# Editing an antibody Fv against a Brevibacterium Lsr2 family protein

The binder covered a mostly helical surface of an Lsr2 family protein from Brevibacterium, with an acidic cluster at one end and small, largely nonpolar side chains toward the other. All structures and binding effects described here were computed, not measured.

Target sequence: MARALIESIADDLDGTPITSDDEGRSLRFTLDRVTYEIDLTHDHIDELATALQPFIAVARKRRVASSRQPRSHRDKEQLDAIRRWAREAGYEVSDHGRIPQAVEDAYSKAH

Starting antibody Fv: VH: EVTLKESGPALVKPTQTLTLTCTFSGFSLSTFLMGVGWIRQPPGKALEWLANIFYSNSKYYNPSLKNRLTISKDTSKNQVVLTMTNMDPVDTATYYCARIYLTVIDVWGQGTMVTVSS VL: DIQMTQSPSSLSASVGDRVTITCLASEDIYLNLAWYQQKPGKAPKLLIYAAIQLASGVPSRFSGSGSGTDYTLTISSLQPEDFATYYCQQHRSKVWTFGGGTKVEIK

Predicted starting complex, target first:
Amino acid sequence: MARALIESIADDLDGTPITSDDEGRSLRFTLDRVTYEIDLTHDHIDELATALQPFIAVARKRRVASSRQPRSHRDKEQLDAIRRWAREAGYEVSDHGRIPQAVEDAYSKAH
Amino acid sequence: EVTLKESGPALVKPTQTLTLTCTFSGFSLSTFLMGVGWIRQPPGKALEWLANIFYSNSKYYNPSLKNRLTISKDTSKNQVVLTMTNMDPVDTATYYCARIYLTVIDVWGQGTMVTVSS
Amino acid sequence: DIQMTQSPSSLSASVGDRVTITCLASEDIYLNLAWYQQKPGKAPKLLIYAAIQLASGVPSRFSGSGSGTDYTLTISSLQPEDFATYYCQQHRSKVWTFGGGTKVEIK
């Protein structure tokens, strides 16, 4: 009799079992050009987020390269949507040029 | 626009249990690294952190009050509930809820005053 | 618990003065420090996060600095609307702590 494989993961730092999304999950992070994958309890995810927060606070947010589409009508349309949302939310944004990081962060939080 | 509003009784008798509800809008507690925290302030005194709850249902409590505090969330209702048992007059304070994003408090509720007296 | 010692507890200054408020942590907090402003009768407002980063809409006369255990909030030219109490807060540990506050009074 074949039993169904229910894939379980364990926290990579201490081996704590993770049997549901309520206990933890897998994360990816990239340092420069190398992407790492790590399995963590939510406790350790919170610790990782705390450690990274000061660097994230001063960094410029970028889209993941592997999901990047060629510069096209869709990229412009996406930027225009962010600008429309930002103006409706009360941010000052230009019709062209770089979207301020504060605006991008607010958009990501809302969506 | 992100808003949080505290609701609950303005007056509680000693030994009673206080239940406070934070109702928020403009964000979802299901968003990665989103959280809601509770902070209190006795009149004329400093801010004191009480508890946090995160998107993951991770919960953290002030250890001096840990046995008295319970925090929970209802993501579908955009609510977080704080329960504090065995209230005493020294617990008289303004109670705030606040949004936590990426481990930082960035938006505060207006606060609700809770008086504990006979 | 990480203790936050904030000083001074109060100060008086004139408009245009440079004001400095300090927070000392009992152990390294690795820039996991926020500053809040609270005006009388109002909720606190985030001024600075990650020790140095101004929150949206905060005037540039506010700045944060420091590392390790020693952190400073500076108001380069005090304005009448800066009359408030200021709090630091660490979020390095899972147990969060605030400083005792600094009441800034305008002469």

Numbering runs sequentially along each chain. Initially, heavy-chain Y60 and light-chain K94 met the target's acidic cluster of D43, D46 and E47. Heavy-chain F32 rested against target L27 and I45, while light-chain L31 and A50 lay against target P54. Each step was compared with the parent sequence, the best design up to that point.

## Step 1: heavy-chain V104L + light-chain R92G

The V104L + R92G variant had a predicted affinity similar to that of the parent sequence, which was retained. Heavy-chain V104 had packed against target Q53, whereas the longer leucine only grazed it. Light-chain R92 had little contact to lose, having merely brushed target T50 and A51. Elsewhere, light-chain N32 gained a hydrogen bond to the target T50 backbone, so small gains and losses may have cancelled.

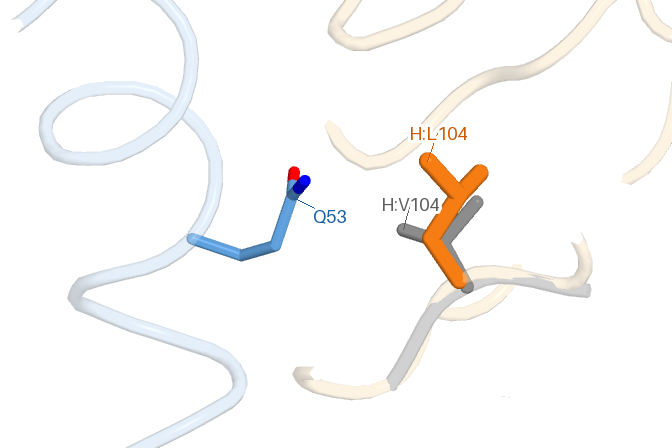
Heavy-chain V104L beside target Q53, with the old side chain gray, the new one orange and the target residue blue. The close-ups each come from a single predicted structure, whose polar contacts are dashed; the discussion ignores those that don't recur across predictions.

## Step 2: heavy-chain V104Y + light-chain Q53M

According to the prediction, V104Y + Q53M made the binder far worse at holding the target, and both edits were dropped. No reliable binding arrangement emerged. Light-chain Q53 had only skimmed target A57 and V58, so crowding of target Q53 by the bulky tyrosine was a plausible but unproven cause.

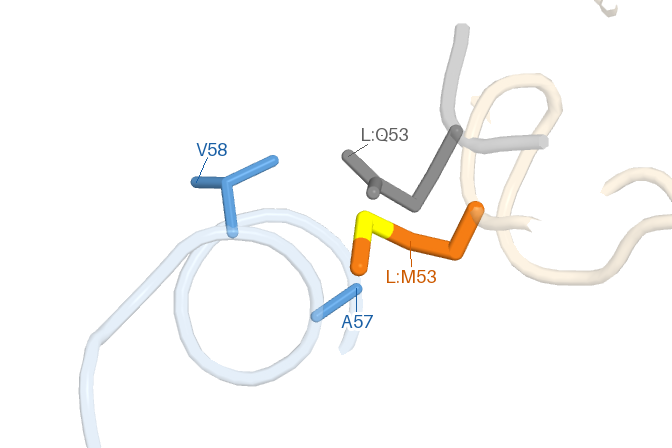
Light-chain Q53M near target A57 and V58.

## Step 3: heavy-chain Y101V

The Y101V variant was predicted to bind far worse than the parent sequence and was discarded. This CDR-H3 tyrosine had no consistent target contact, and the variant could not be placed confidently, so contacts did not explain the loss. The ring may have supported the loop's shape.

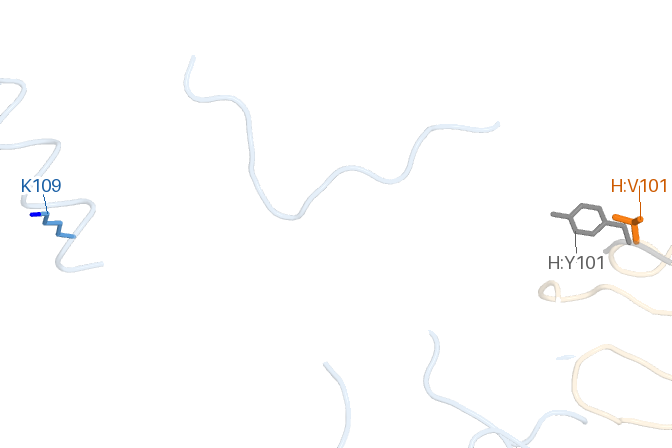
Heavy-chain Y101V shown with target K109.

## Step 4: light-chain A50Y

In the A50Y variant, modelled binding was much weaker, so alanine stayed. Its methyl group had sat against target P54, whereas tyrosine left the complex without a dependable geometry. A large ring probably could not fit where CDR-L2 approached the helix so closely.

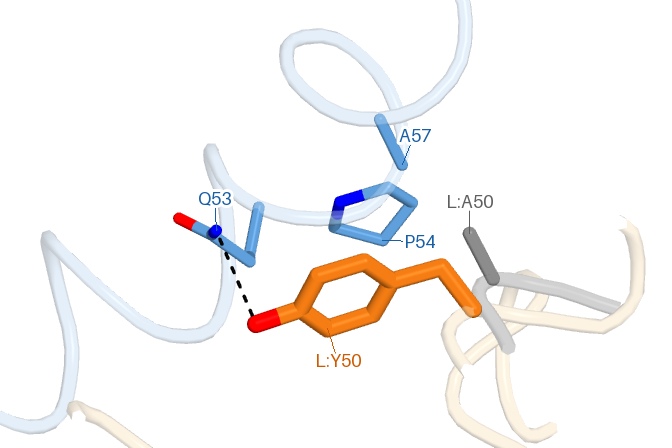
Light-chain A50Y beside target Q53, P54 and A57.

## Step 5: heavy-chain S58R + light-chain Y30H

The computed outcome of S58R + Y30H was essentially no change, and neither edit was kept. Where serine had made only glancing contacts, heavy-chain R58 packed against target H42 and formed a salt bridge with D43. Light-chain H30, like the tyrosine, grazed target P54, and light-chain I52 gained packing against target V58. The added contacts brought no net benefit, perhaps because ordering and desolvating arginine carries a cost.

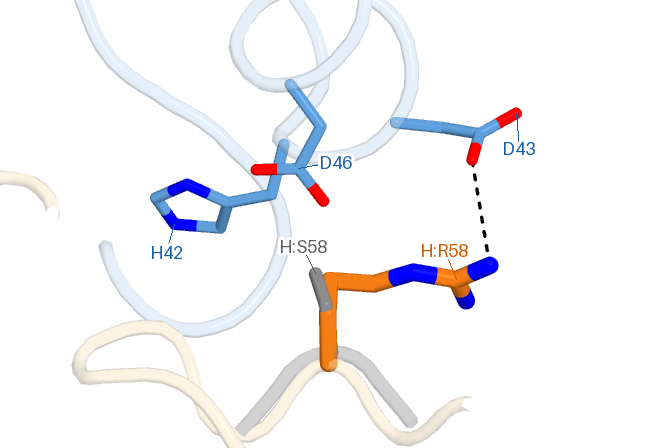
Heavy-chain S58R with target H42, D43 and D46.

## Step 6: heavy-chain Y60K + T103M

Once Y60K + T103M was introduced, the predicted interaction strengthened, and this variant became the parent sequence. Heavy-chain K60 replaced tyrosine's hydrogen bonds to target D43 and D46 with salt bridges. Heavy-chain M103 packed against target D46 and A49, where threonine had covered A49 and T50, and heavy-chain S58 gained a hydrogen bond to target D46. A positive charge plausibly suited the acidic cluster, and flexible methionine the helix surface, but their contributions were not separated.

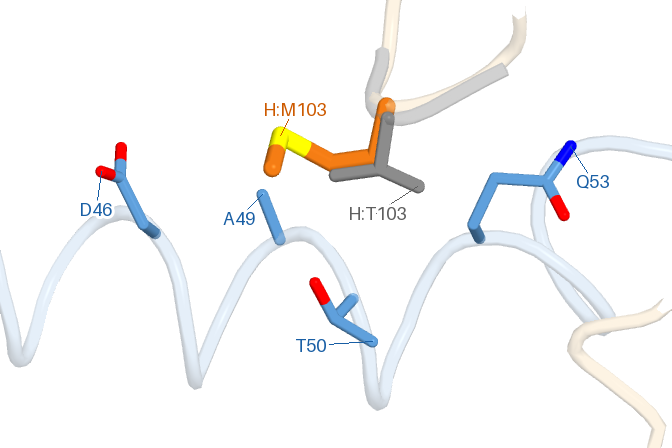
Heavy-chain T103M with target D46, A49, T50 and Q53.

## Step 7: heavy-chain L102Y

For L102Y, predicted affinity was about that of the parent sequence, so leucine remained. It had lightly touched target Q53 and I56, while tyrosine brushed only Q53. This loosely engaged position apparently had room for a ring but little use for one.

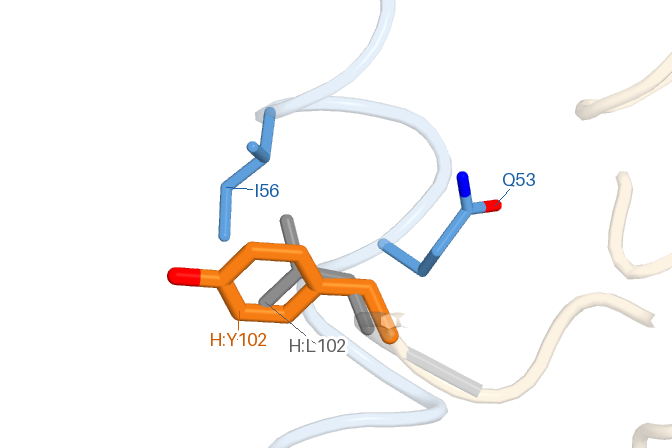
Heavy-chain L102Y near target Q53 and I56.

## Step 8: heavy-chain F32E + F54R

F32E + F54R made the binder worse at holding the target in the prediction and was not kept. Heavy-chain E32 formed a salt bridge with target R25, and heavy-chain R54 formed one with target D46, which phenylalanine had scarcely reached. However, the packing of heavy-chain F32 on target L27 and I45 disappeared, as did that of heavy-chain L33 on target A49. These hydrophobic losses seemingly outweighed both the charge pairs and new packing of heavy-chain L102 against target Q53 and I56.

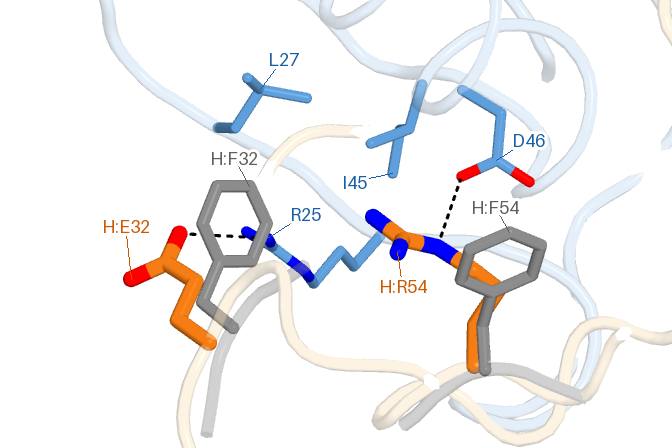
Heavy-chain F32E + F54R with target R25, L27, I45 and D46.

## Step 9: heavy-chain S58T + light-chain N32H

The S58T + N32H variant was predicted to bind worse than the parent sequence and was set aside. Light-chain H32 turned faint contacts into packing on target T50 and P54 and a hydrogen bond to the T50 backbone. Yet heavy-chain T58 lost serine's hydrogen bond to target D46, and light-chain K94 lost its salt bridge to target D43. The acidic cluster may have mattered more than the added packing.

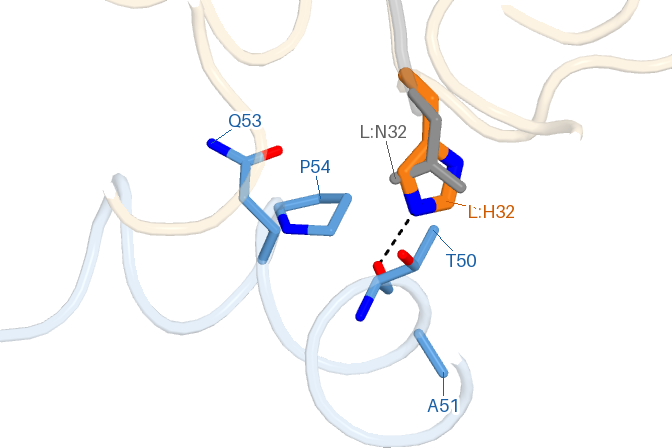
Light-chain N32H with target T50, A51, Q53 and P54.

## Step 10: heavy-chain L102T + M103F

With L102T + M103F, computed binding was much weaker, and the parent sequence stood. The variant had no trustworthy placement. A rigid ring may have fitted poorly where methionine lay along target D46 and A49, although the neighboring threonine could also have disturbed CDR-H3.

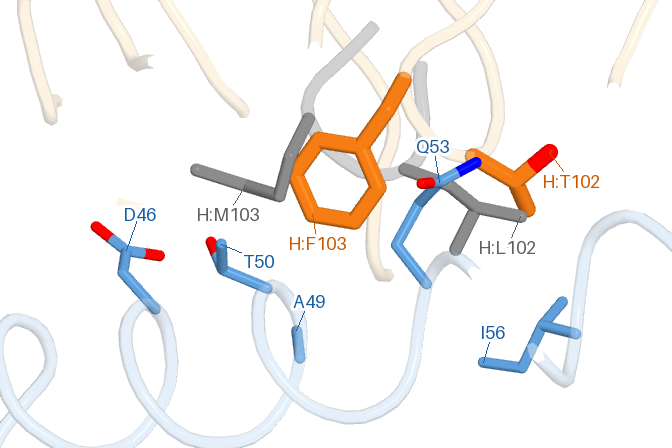
Heavy-chain L102T + M103F with target D46, A49, T50, Q53 and I56.

## Step 11: heavy-chain S58A + M103V

The predicted outcome of S58A + M103V was a large loss of engagement, and the pair was rejected. With no reliable complex to inspect, chemistry suggested two causes. Alanine lacks the hydroxyl that had bonded to target D46, and short, branched valine cannot match methionine's reach.

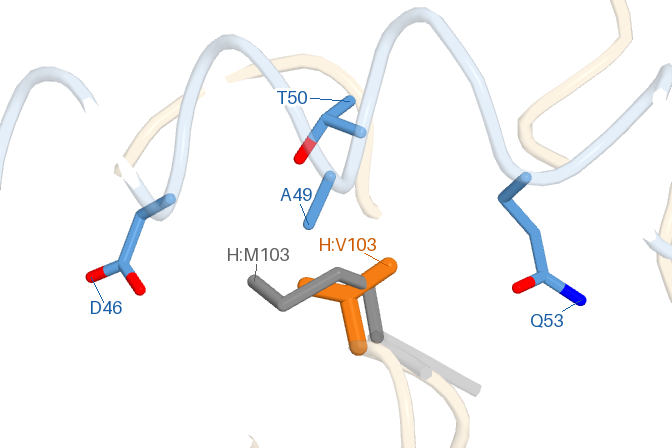
Heavy-chain M103V with target D46, A49, T50 and Q53.

## Step 12: light-chain H91D

Once H91D was introduced, the modelled interaction strengthened, and the edit joined the parent sequence. Histidine in CDR-L3 had packed against target Q53, whereas aspartate only grazed target T50. Meanwhile, light-chain I52 gained packing on target V58. The smaller residue may have let the light chain settle differently, but its own contacts did not explain the gain.

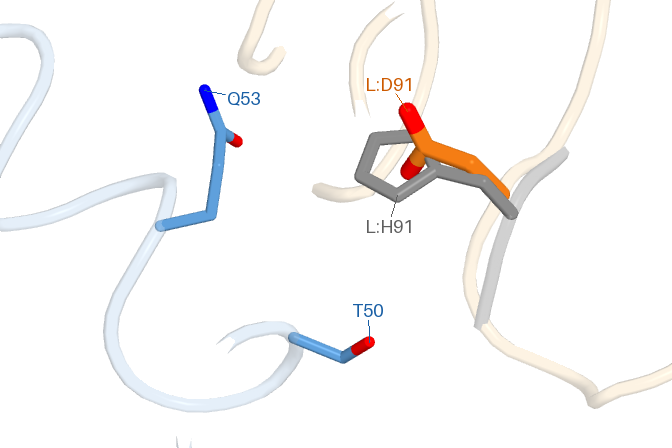
Light-chain H91D near target T50 and Q53.

## Step 13: light-chain Y30E + N32S

Predicted affinity for Y30E + N32S was far lower, and the variant, whose position on the target was uncertain, was dropped. Light-chain N32 had hydrogen-bonded to the target T50 backbone, which the shorter serine might not reach. Light-chain Y30 had only brushed target P54, but glutamate there added negative charge that an acidic target might repel.

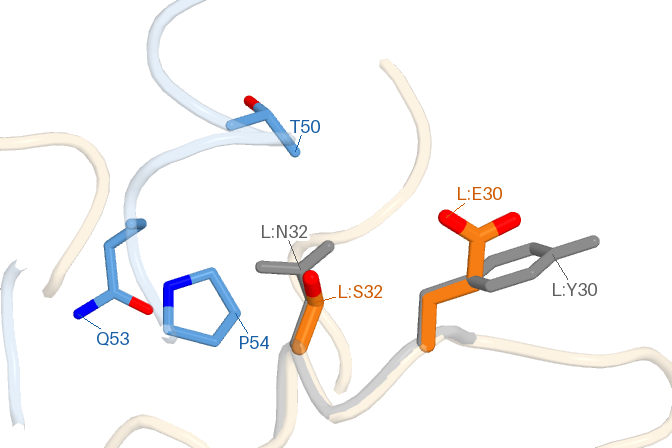
Light-chain Y30E + N32S, overlaid on the parent sequence's pose, with target T50, Q53 and P54.

## Step 14: heavy-chain S58N + light-chain Q53V

According to the prediction, S58N + Q53V made the binder better at holding the target, and both edits were carried forward. Heavy-chain N58 kept the hydrogen bond to target D46, added one to D43 and packed against H42, although heavy-chain K60 lost its salt bridge to target D46. Light-chain V53 packed on target A57, as glutamine had. An amide spanning both aspartates and a nonpolar partner for alanine could each have helped.

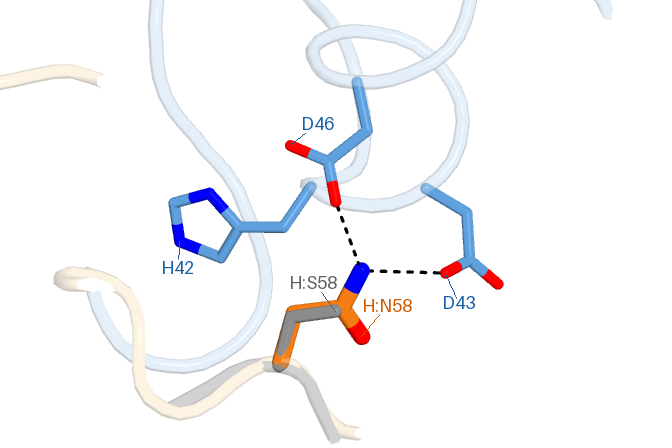
Heavy-chain S58N with target H42, D43 and D46.

## Step 15: light-chain L31I + A50K

The L31I + A50K variant was predicted to bind far worse than the parent sequence and was not retained. Both original residues had rested on target P54, and their replacements yielded no convincing complex. Lysine's length and charge probably suited this close nonpolar contact poorly, though isoleucine's different branching may have contributed.

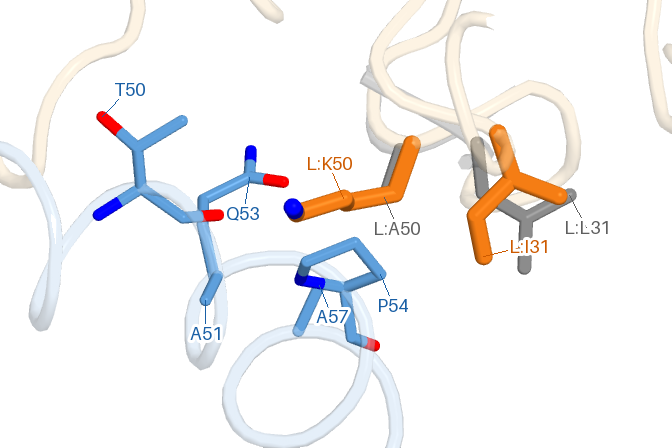
Light-chain L31I + A50K, overlaid on the parent sequence's pose, with target T50, A51, Q53, P54 and A57.

## Step 16: light-chain A50Y

When A50Y was made in the updated parent sequence, computed binding was again much weaker, and alanine stayed. Packing against target P54 once more gave way to an uncertain arrangement, suggesting that the intervening edits had opened no room for a ring.

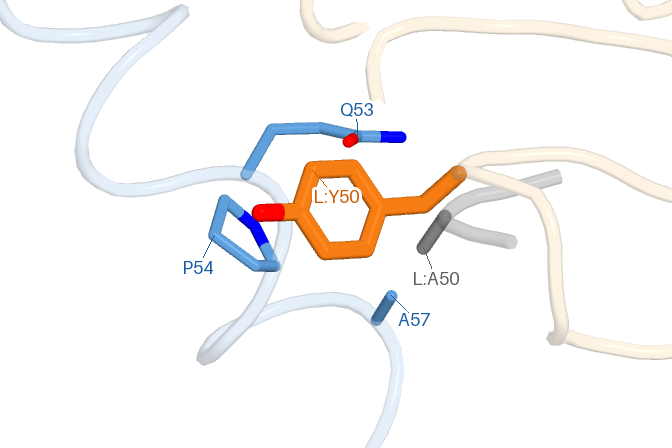
Light-chain A50Y with target Q53, P54 and A57.

## The resulting design

The best design came from step 14 and carried heavy-chain S58N + Y60K + T103M and light-chain Q53V + H91D. Its predicted binding was far better than that of the starting Fv, with moderate confidence in the modelled interface.

Final sequence: VH: EVTLKESGPALVKPTQTLTLTCTFSGFSLSTFLMGVGWIRQPPGKALEWLANIFYSNNKKYNPSLKNRLTISKDTSKNQVVLTMTNMDPVDTATYYCARIYLMVIDVWGQGTMVTVSS VL: DIQMTQSPSSLSASVGDRVTITCLASEDIYLNLAWYQQKPGKAPKLLIYAAIVLASGVPSRFSGSGSGTDYTLTISSLQPEDFATYYCQQDRSKVWTFGGGTKVEIK

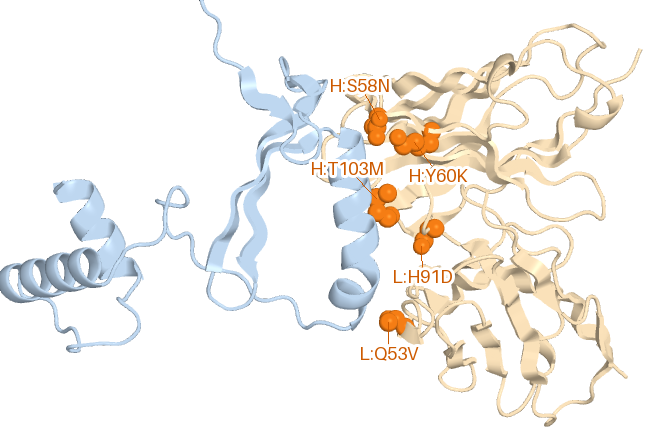
The whole final complex, with the target pale blue, the binder pale orange and side chains that differ from the start as orange spheres.

## What this target wants from a binder

At the target's acidic cluster, the predictions favored hydrogen-bond donors and positive charges: heavy-chain N58 against D43 and D46, heavy-chain K60 against D43, and light-chain K94 against E47. Alongside these, they favored nonpolar packing by heavy-chain F32 on target L27 and I45, heavy-chain L33 and flexible M103 on target A49, and heavy-chain V104 on target Q53.

Farther along, the preferred design had light-chain N32 hydrogen-bonded to target Q53 and the T50 backbone. Light-chain L31 and small A50 covered target P54, while light-chain Y49, I52 and V53 covered target A57 and V58. Heavy-chain Y101 and light-chain D91 were favored despite little direct contact.

The clearest things to avoid were bulk at light-chain position 50 and loss of the heavy-chain Y101 ring. Paired edits argued less directly against rings at heavy-chain positions 103 and 104, and against trading hydrophobic packing for salt bridges.